Researcher: The target is a TetR family transcriptional regulator from Mycobacteriales, possibly just one domain of it: MSKSGILTVFGNREAIQLAAVAEARQVYIDVVIRPALSCPPGAARLDALLDSWLAYLRAEVFPGGCFVSATSVEFGHRTGPVADAVRNLKKEWLDLLENEFSVAGSPDPAEDAFRVDAYLCAGNTRRELFGTDAGLERARTLAGRVVENYRT

The starting design is a 65-residue minibinder: MTEEDRERLIELVRQIAADDLDSSVWIMAMIHYVLRVADESPPEEVEEIIEALEEFLERYRRERR

Predicted starting complex, target first:
């Protein structure tokens, strides 16, 4: 990324917001996704993704919780390029989970991905509201039970 | 980059982002972005980035009066 990229971004507020989404996406790739890629596709990778996600939230990379979870609720009903970028972030995450469940042999990868994502969102919400990691631990446990069906 | 430049960049991003991006998650994502680019830049380019952000903030404040 060059200096010229920063100067372009600070030319208007929408560009600032889009750059924030892109940066959060890159952080998520580096912290949550890349560490799990060393595991074989399917159930092992799903377990690694859950562990990486838990670590990401414990580190409080972004105060206010998971960027994807927080912005999905805030922007879900809005229109425009920033809302589209937020939708694309969530879609990429859900598609990743769905693909790994498909590789794992799930008869309904979309439902399994939905279930896991729901537990993670609930865990994030509890941690933000109550200030302890207990909600994240419960989310990891419940999501892990979904993955358990496909471990050999 | 110097610690002084780092602190100035953080403060500028906070001021620019505060009105429509009160959420800590948005502000921190923008800080991450700016600091990453500054770390990848030669020191003289960091000063140019600071100047550009200061100019943007001045225009922004003028338009809000």
């Amino acid at each position: 990324m060059s200096k010229s990229g920063i100067l372009t971004v600070f030319g208007n507020r929408e560009a600032i917001q889009l750059a924030a989404v892109a940066e959060a996406r890159q952080v998520y790739i580096d912290v949550v996704i890349r560490p799990a890629l060393s595991c074989p596709p399917g159930a092992a990778r799903l377990d690694a993704l859950l562990d990486s996600w838990l670590a990401y939230l414990r580190a409080e990379v972004f105060p206010g919780g998971c960027f994807v979870s927080a912005t999905s609720v805030e922007f879900g009903h809005r229109t425009g390029p920033v809302a589209d970028a937020v939708r694309n972030l969530k879609k990429e995450w859900l598609d990743l989970l769905e693909n790994e469940f498909s590789v794992a042999g799930s008869p309904d990868p979309a439902e399994d991905a939905f279930r896991v994502d729901a537990y993670l969102c609930a865990g994030n919400t509890r941690r933000e509201l109550f200030g302890t990691d207990a909600g994240l631990e419960r989310a990891r446990t419940l999501a892990g039970r979904v993955v358990e069906n496909y471990r050999t | 980059m110097t610690e002084e430049d780092r602190e100035r960049l953080i403060e500028l991003v906070r001021q620019i982002a505060a009105d429509d991006l009160d959420s800590s998650v948005w502000i921190m994502a923008m800080i991450h972005y700016v600091l990453r680019v500054a770390d990848e830049s030669p020191p003289e380019e960091v000063e140019e980035i600071i100047e550009a952000l200061e100019e943007f903030l001045e225009r922004y404040r003028r338009e809000r009066r």

Where do they meet?

Modeller: The binder's second helix lies along a largely helical target surface that includes hydrophobic Ile6, Phe10, Ala20, Phe62 and Phe67 and charged Arg13 and Glu23. Its first and third helices flank target Phe10. All structures and binding effects here are computed predictions, with no experimental measurement behind them. Each mutant carries replacements in the binder and is compared with the parent, the best design so far.

Researcher: What does D20L do in the first helix?

Modeller: It is predicted to impair binding. Binder Asp20 forms a salt bridge with target Arg13, which uncharged leucine cannot do. That loss may matter, but the mutant has no reliable pose to inspect.

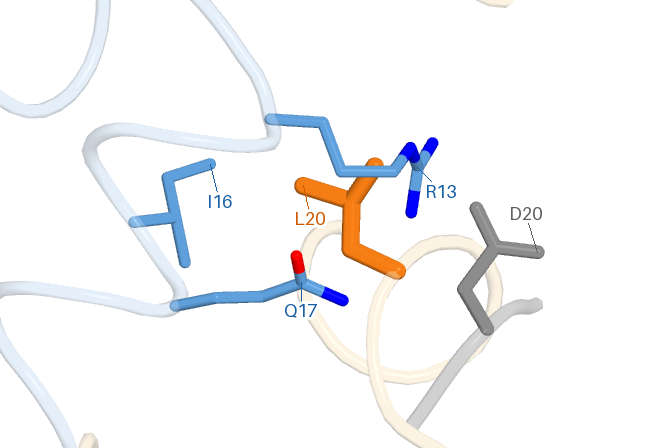
D20L, overlaid on the parent's pose, is shown with target Arg13, Ile16 and Gln17 (old side chain gray, new orange, target residues blue). Dashes in these pictures mark polar contacts in a single prediction; the text counts only contacts that most of the models share.

Researcher: And S24T with V25I, at the start of the second helix?

Modeller: Predicted affinity is about unchanged. Threonine lacks the serine's steady contact with target Pro63, while isoleucine keeps target Phe67 and exchanges Phe62 for Ala70. The contacts seem to shift without net benefit.

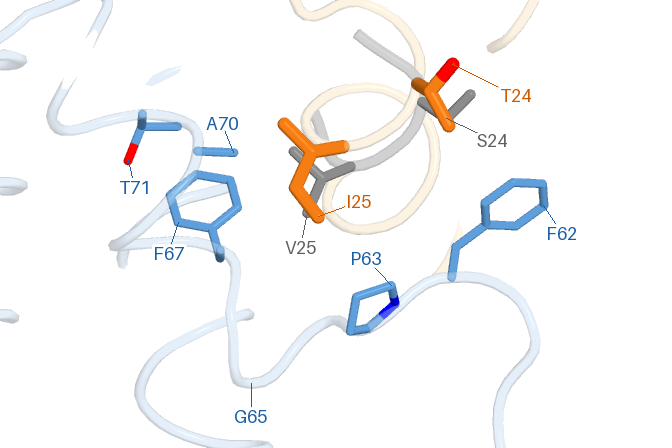
V25I and S24T are shown with target Phe62, Pro63, Phe67 and Ala70.

Researcher: What about Y33F, midway along that helix?

Modeller: It performs much like the parent in silico. The tyrosine rests against target Glu23, and phenylalanine also reaches Met1, Val9 and Ala19. The hydroxyl looks dispensable, though the extra contacts bring no clear gain.

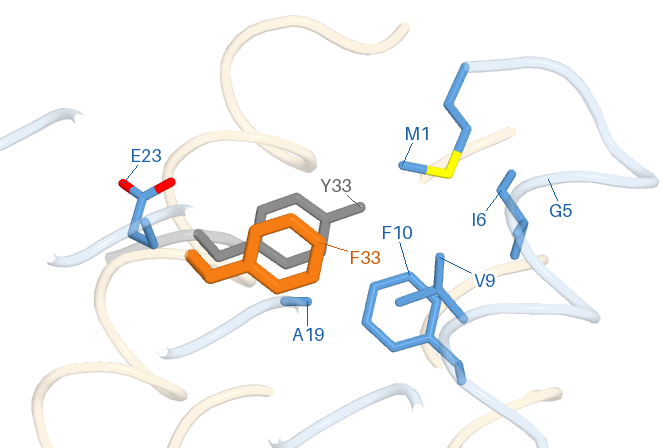
Y33F is shown with target Met1, Val9, Ala19 and Glu23.

Researcher: How does H32L fare with F56Q?

Modeller: The pair is predicted to improve binding, so this mutant becomes the parent. On the second helix, leucine keeps the histidine's contact with target Glu23 and adds Phe62, a natural partner for a hydrophobic side chain. Binder Arg36 also gains a salt bridge to target Asp30. On the third helix, glutamine only grazes target Phe10, where phenylalanine lay against Phe10 and Gly11. The gains may outweigh that loss, but neither replacement is isolated.

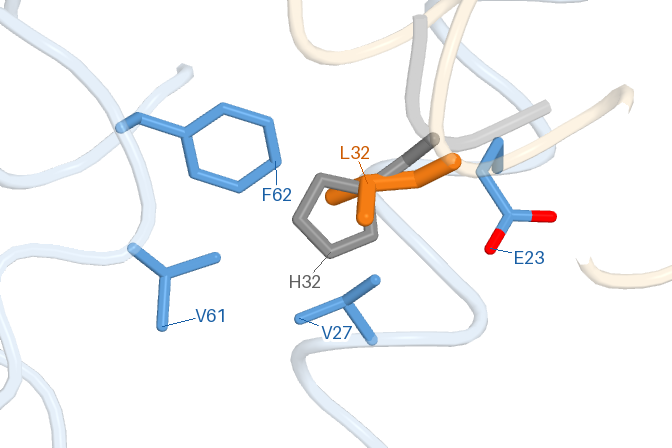
H32L is shown with target Glu23, Val27, Val61 and Phe62.

Researcher: What happens with M28F, in the second helix?

Modeller: Predicted affinity is lower. Both side chains touch target Phe62 and Pro63, but binder Ala29 loses target Phe67, and binder Glu48 loses target Lys3. Perhaps the rigid ring fits less easily than flexible methionine and nudges the binder aside.

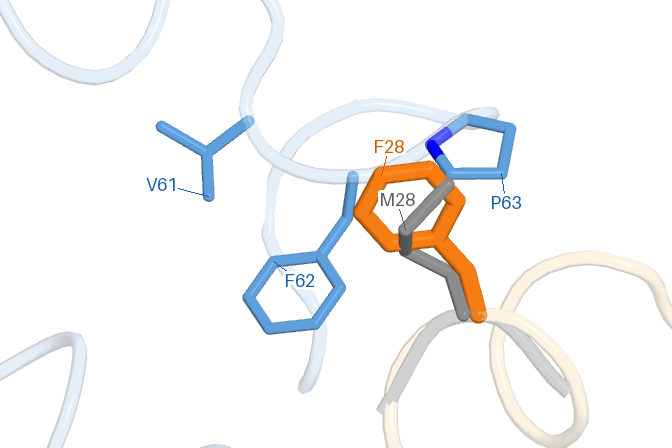
M28F is shown with target Val61, Phe62 and Pro63.

Researcher: And M30Q, two residues along?

Modeller: This mutant underperforms in silico. Methionine touches target Phe10, Ile16 and Ala19, whereas glutamine keeps only Ile16. A polar amide is probably ill suited to such nonpolar surroundings.

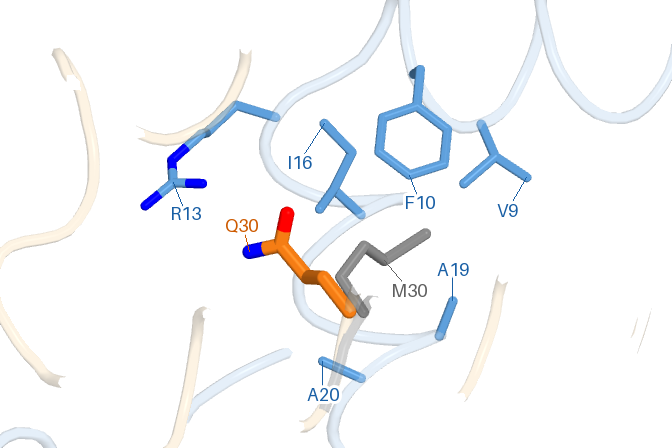
M30Q is shown with target Phe10, Ile16 and Ala19.

Researcher: What comes of I16E with L32F?

Modeller: Together they are predicted to impair binding. In the first helix, glutamate gives up the isoleucine's contact with target Phe10 and meets target Ile16 instead. Phenylalanine at binder position 32 adds target Val61 to Glu23 and Phe62. Putting a charge beside hydrophobic residues is a plausible cost, although the larger ring could also contribute.

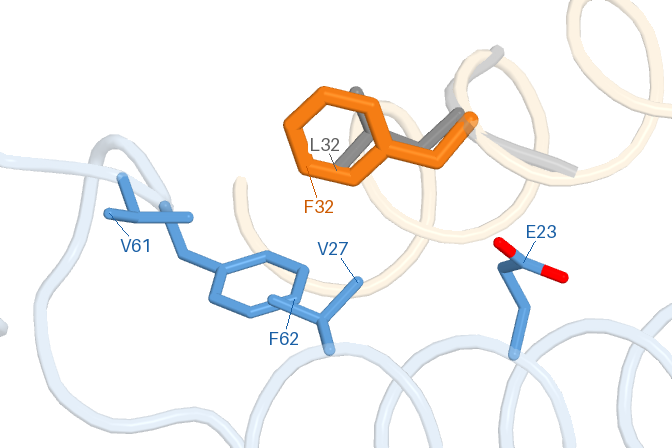
L32F is shown with target Glu23, Val61 and Phe62.

Researcher: How about V34K and E48I?

Modeller: Predicted affinity is far lower, and no dependable pose emerges. In the parent, second-helix Val34 sits against target Phe10, and third-helix Glu48 forms a salt bridge with target Lys3. The mutant puts charge at a hydrophobic contact and removes it from an ion pair, and either could hurt.

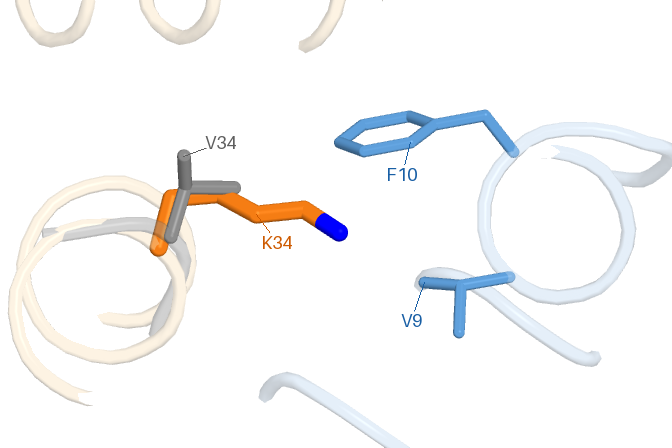
V34K is shown with target Val9 and Phe10.

Researcher: What do E7Q, W26L, Y33F and A52V do together?

Modeller: They outperform the parent in silico and are all carried forward. The pose shifts. On the second helix, leucine keeps target Gln17, Phe67 and Phe75 but gives up the tryptophan's contacts with Ala20, Val21 and Thr71 and its hydrogen bond to Glu74. Phenylalanine at binder position 33 keeps target Glu23 and trades Met1 for Val9, Phe10 and Ala19.

On the third helix, valine extends the alanine's reach from target Leu7 to Ile6 and Phe10. Binder position 7, in the first helix, has no lasting target contact either way. Closer hydrophobic packing around target Phe10 may explain the gain, but no single replacement can take the credit.

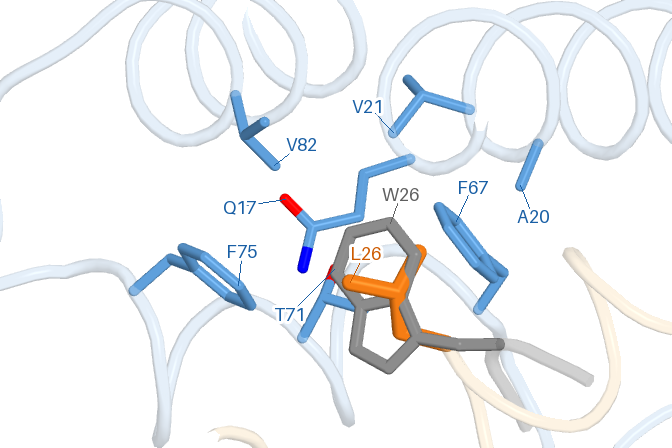
W26L is shown with target Gln17, Ala20, Val21, Phe67, Thr71 and Phe75.

Researcher: What about D20L on this parent, along with S24P?

Modeller: Predicted affinity is higher, making this the new parent. The pose moves again. Leucine loses the salt bridge to target Arg13, but its backbone hydrogen-bonds to that residue. Proline keeps the serine's contact with target Pro63 and may steady the start of the second helix. Binder Asp22 also loses its close approach to like-charged target Glu74. D20L alone underperforms in silico on the starting design, so its effect probably depends on the proline or the earlier replacements.

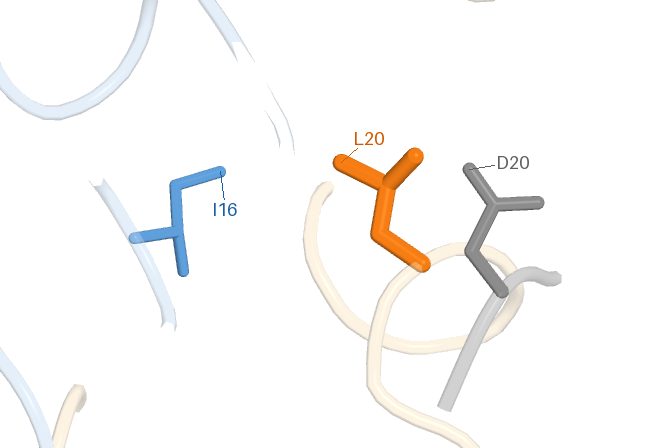
D20L is shown with target Ile16, with the parent overlaid on the mutant's pose.

Researcher: And the combination A29G, F33M, S41D and R59K?

Modeller: It is predicted to impair binding severely, leaving no trustworthy pose. In the parent, binder Ala29 touches target Ala20, and binder Phe33 covers target Met1, Ile6, Val9 and Glu23. The binder's loop residue Ser41 brushes target Met1, and its third-helix Arg59 hydrogen-bonds to the backbone of target Gly11. Losing the aromatic ring may be costly, but the four effects cannot be separated.

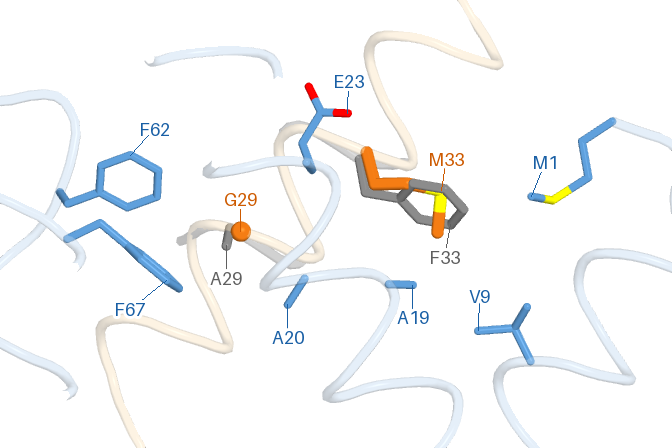
F33M and A29G are shown with target Met1, Val9, Ala20 and Glu23.

Researcher: What is the effect of V37I with E48R?

Modeller: The mutant underperforms by a wide margin in silico. Late in the second helix, isoleucine touches target Met1 and Ile6 just as valine does. Arginine stays against target Lys3, putting positive charge beside positive charge. Binder Leu53, Gln56 and Arg59 all lose target contacts, so repulsion or the added bulk may be displacing the third helix.

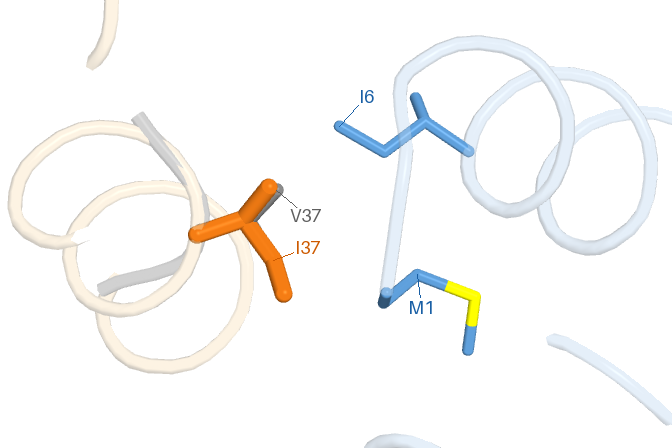
V37I is shown with target Met1 and Ile6.

Researcher: How do L32I and L53E fare?

Modeller: Predicted affinity drops sharply. Isoleucine keeps target Phe62 and adds Glu23. On the third helix, however, Leu53 lies against target Ile6 and Phe10, while glutamate scarcely reaches Ile6. Binder Val34 loses target Phe10 too. Charge in this hydrophobic cluster seems the likelier cause, though it is not isolated.

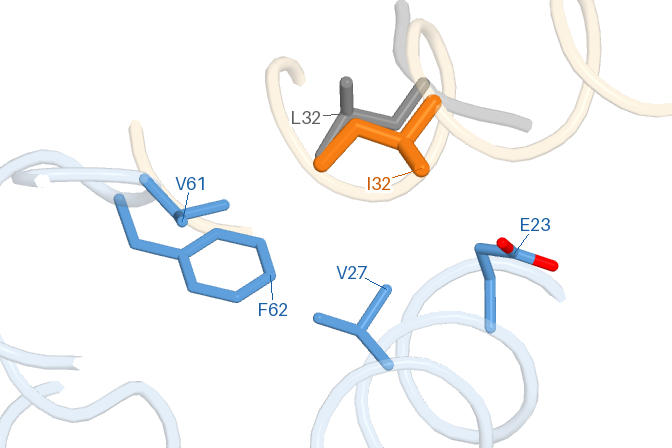
L32I is shown with target Glu23, Val61 and Phe62.

Researcher: What does F33K do?

Modeller: It is predicted to impair binding. Lysine keeps target Met1 and Glu23 but loses Ile6 and Val9, and no salt bridge to Glu23 appears. The position seems to need a broad nonpolar face, which tyrosine and phenylalanine both offer.

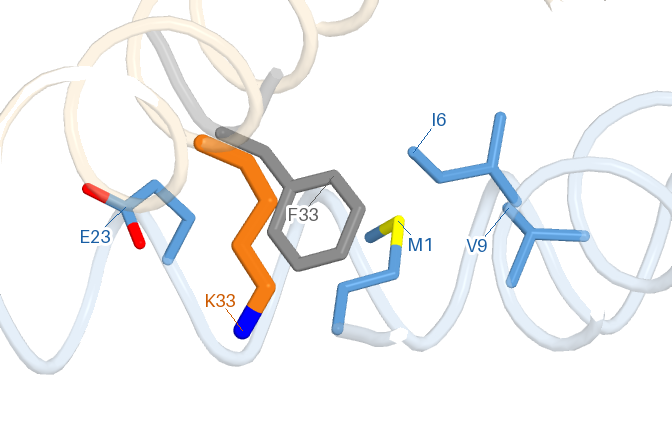
F33K is shown with target Met1, Ile6, Val9 and Glu23.

Researcher: And M30A?

Modeller: It outperforms the parent in silico and takes its place. Methionine contacts target Phe10, Ile16, Ala19 and Ala20, while alanine only skims Ile16 and Ala20. Yet binder Phe33 now reaches target Phe10 and Ala19, and binder Val13 gains target Phe10. The small side chain may let its neighbours settle in, without bringing glutamine's polar group into the site.

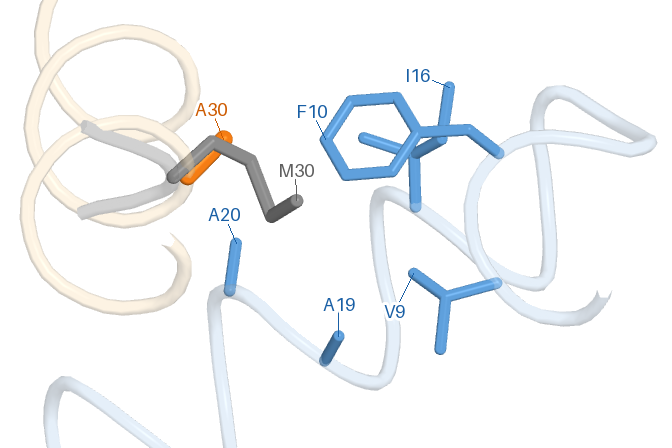
M30A is shown with target Phe10, Ile16, Ala19 and Ala20.

Researcher: What about L26T with V34N?

Modeller: Predicted affinity is much lower, and the pose becomes uncertain. In the parent, Leu26 meets target Phe67 and Phe75, and Val34 meets target Phe10. Both replacements offer polar groups to aromatic rings, which probably weakens the packing, though their shares are unknown.

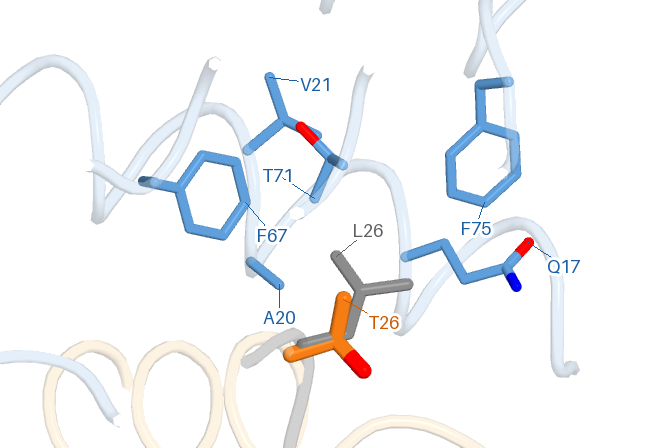
L26T is shown with target Phe67 and Phe75.

Researcher: How does V13T do with E58A?

Modeller: Binding is predicted to stay about the same, so the parent stands. In the first helix, threonine has much the shape of valine and keeps the contact with target Phe10. Binder position 58, in the third helix, has no consistent target contact before or after.

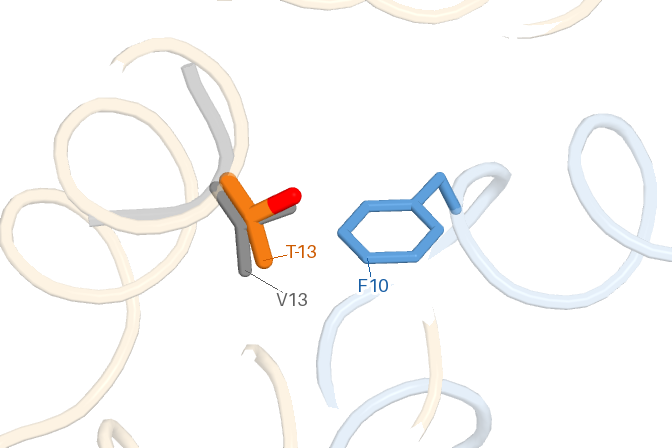
V13T is shown with target Phe10.

Researcher: And A29G on its own?

Modeller: It roughly matches the parent in silico and is not kept. Alanine rests on target Ala20 and Phe67, whereas glycine lightly touches Ala20, Glu23 and Phe62. The methyl group seems expendable here. That hints at other causes for the four-replacement mutant containing A29G, although its parent differs.

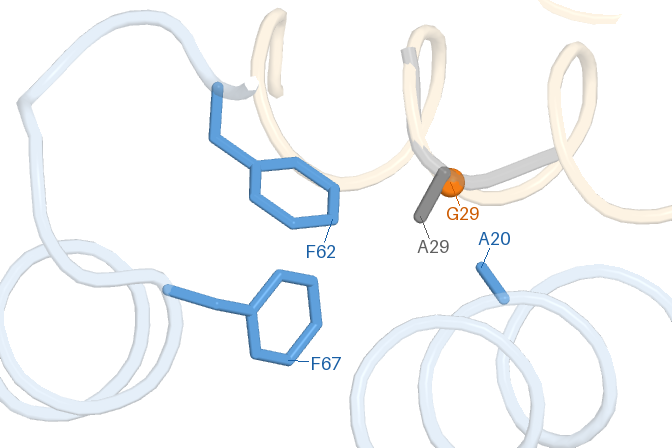
A29G is shown with target Ala20, Phe62 and Phe67.

Researcher: What happens with I16L and A29I?

Modeller: They are predicted to impair binding greatly, and no convincing pose results. In the parent, Ile16 touches target Phe10, and Ala29 faces target Ala20 and Phe67. A branched isoleucine may not fit where alanine and glycine do, but the change of shape at binder position 16 could also matter.

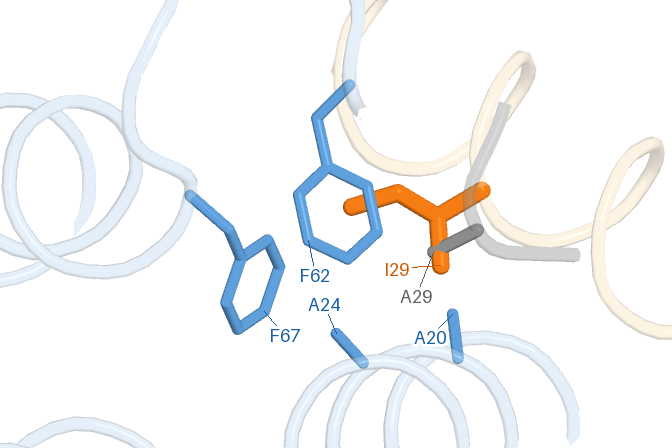
A29I is shown with target Ala20, Phe62 and Phe67.

Researcher: Which design is best overall?

Modeller: The one carrying E7Q, D20L, S24P, W26L, M30A, H32L, Y33F, A52V and F56Q. It far outperforms the starting design in silico, and its interface is predicted with confidence. Its sequence is: MTEEDRQRLIELVRQIAADLLDSPVLIMAAILFVLRVADESPPEEVEEIIEVLEEQLERYRRERR

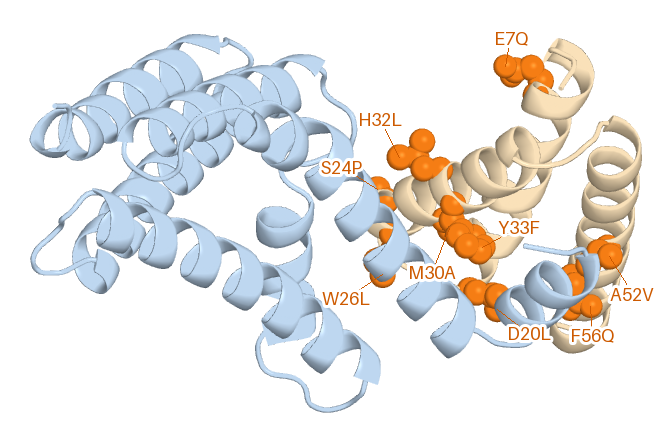
The whole final complex is shown with the target pale blue, the binder pale orange and the side chains that differ from the start as orange spheres.

Researcher: So what does this target want from a binder?

Modeller: The predictions favor hydrophobic cover over two patches. Around target Ile6 and Phe10, that means an aromatic ring at binder position 33 and aliphatic side chains at 16, 34, 37, 52 and 53. Around target Phe62, Phe67 and Phe75, it means binder Val25, Leu26, Met28 and Leu32. Between the patches, small residues at binder positions 29 and 30 appear to allow a close fit.

At the rim, the favored design pairs binder Arg36 with target Glu23 and Asp30, keeps binder Glu48 beside target Lys3, and hydrogen-bonds binder Arg59 and Tyr60 to the target backbone around Gly11.

The predictions argue against phenylalanine at binder position 28, glutamine at 30 and lysine at 33. Less certainly, since the evidence comes from combined replacements, they disfavor polar or charged side chains at 16, 26, 34 and 53, bulk at 29, and positive charge at 48.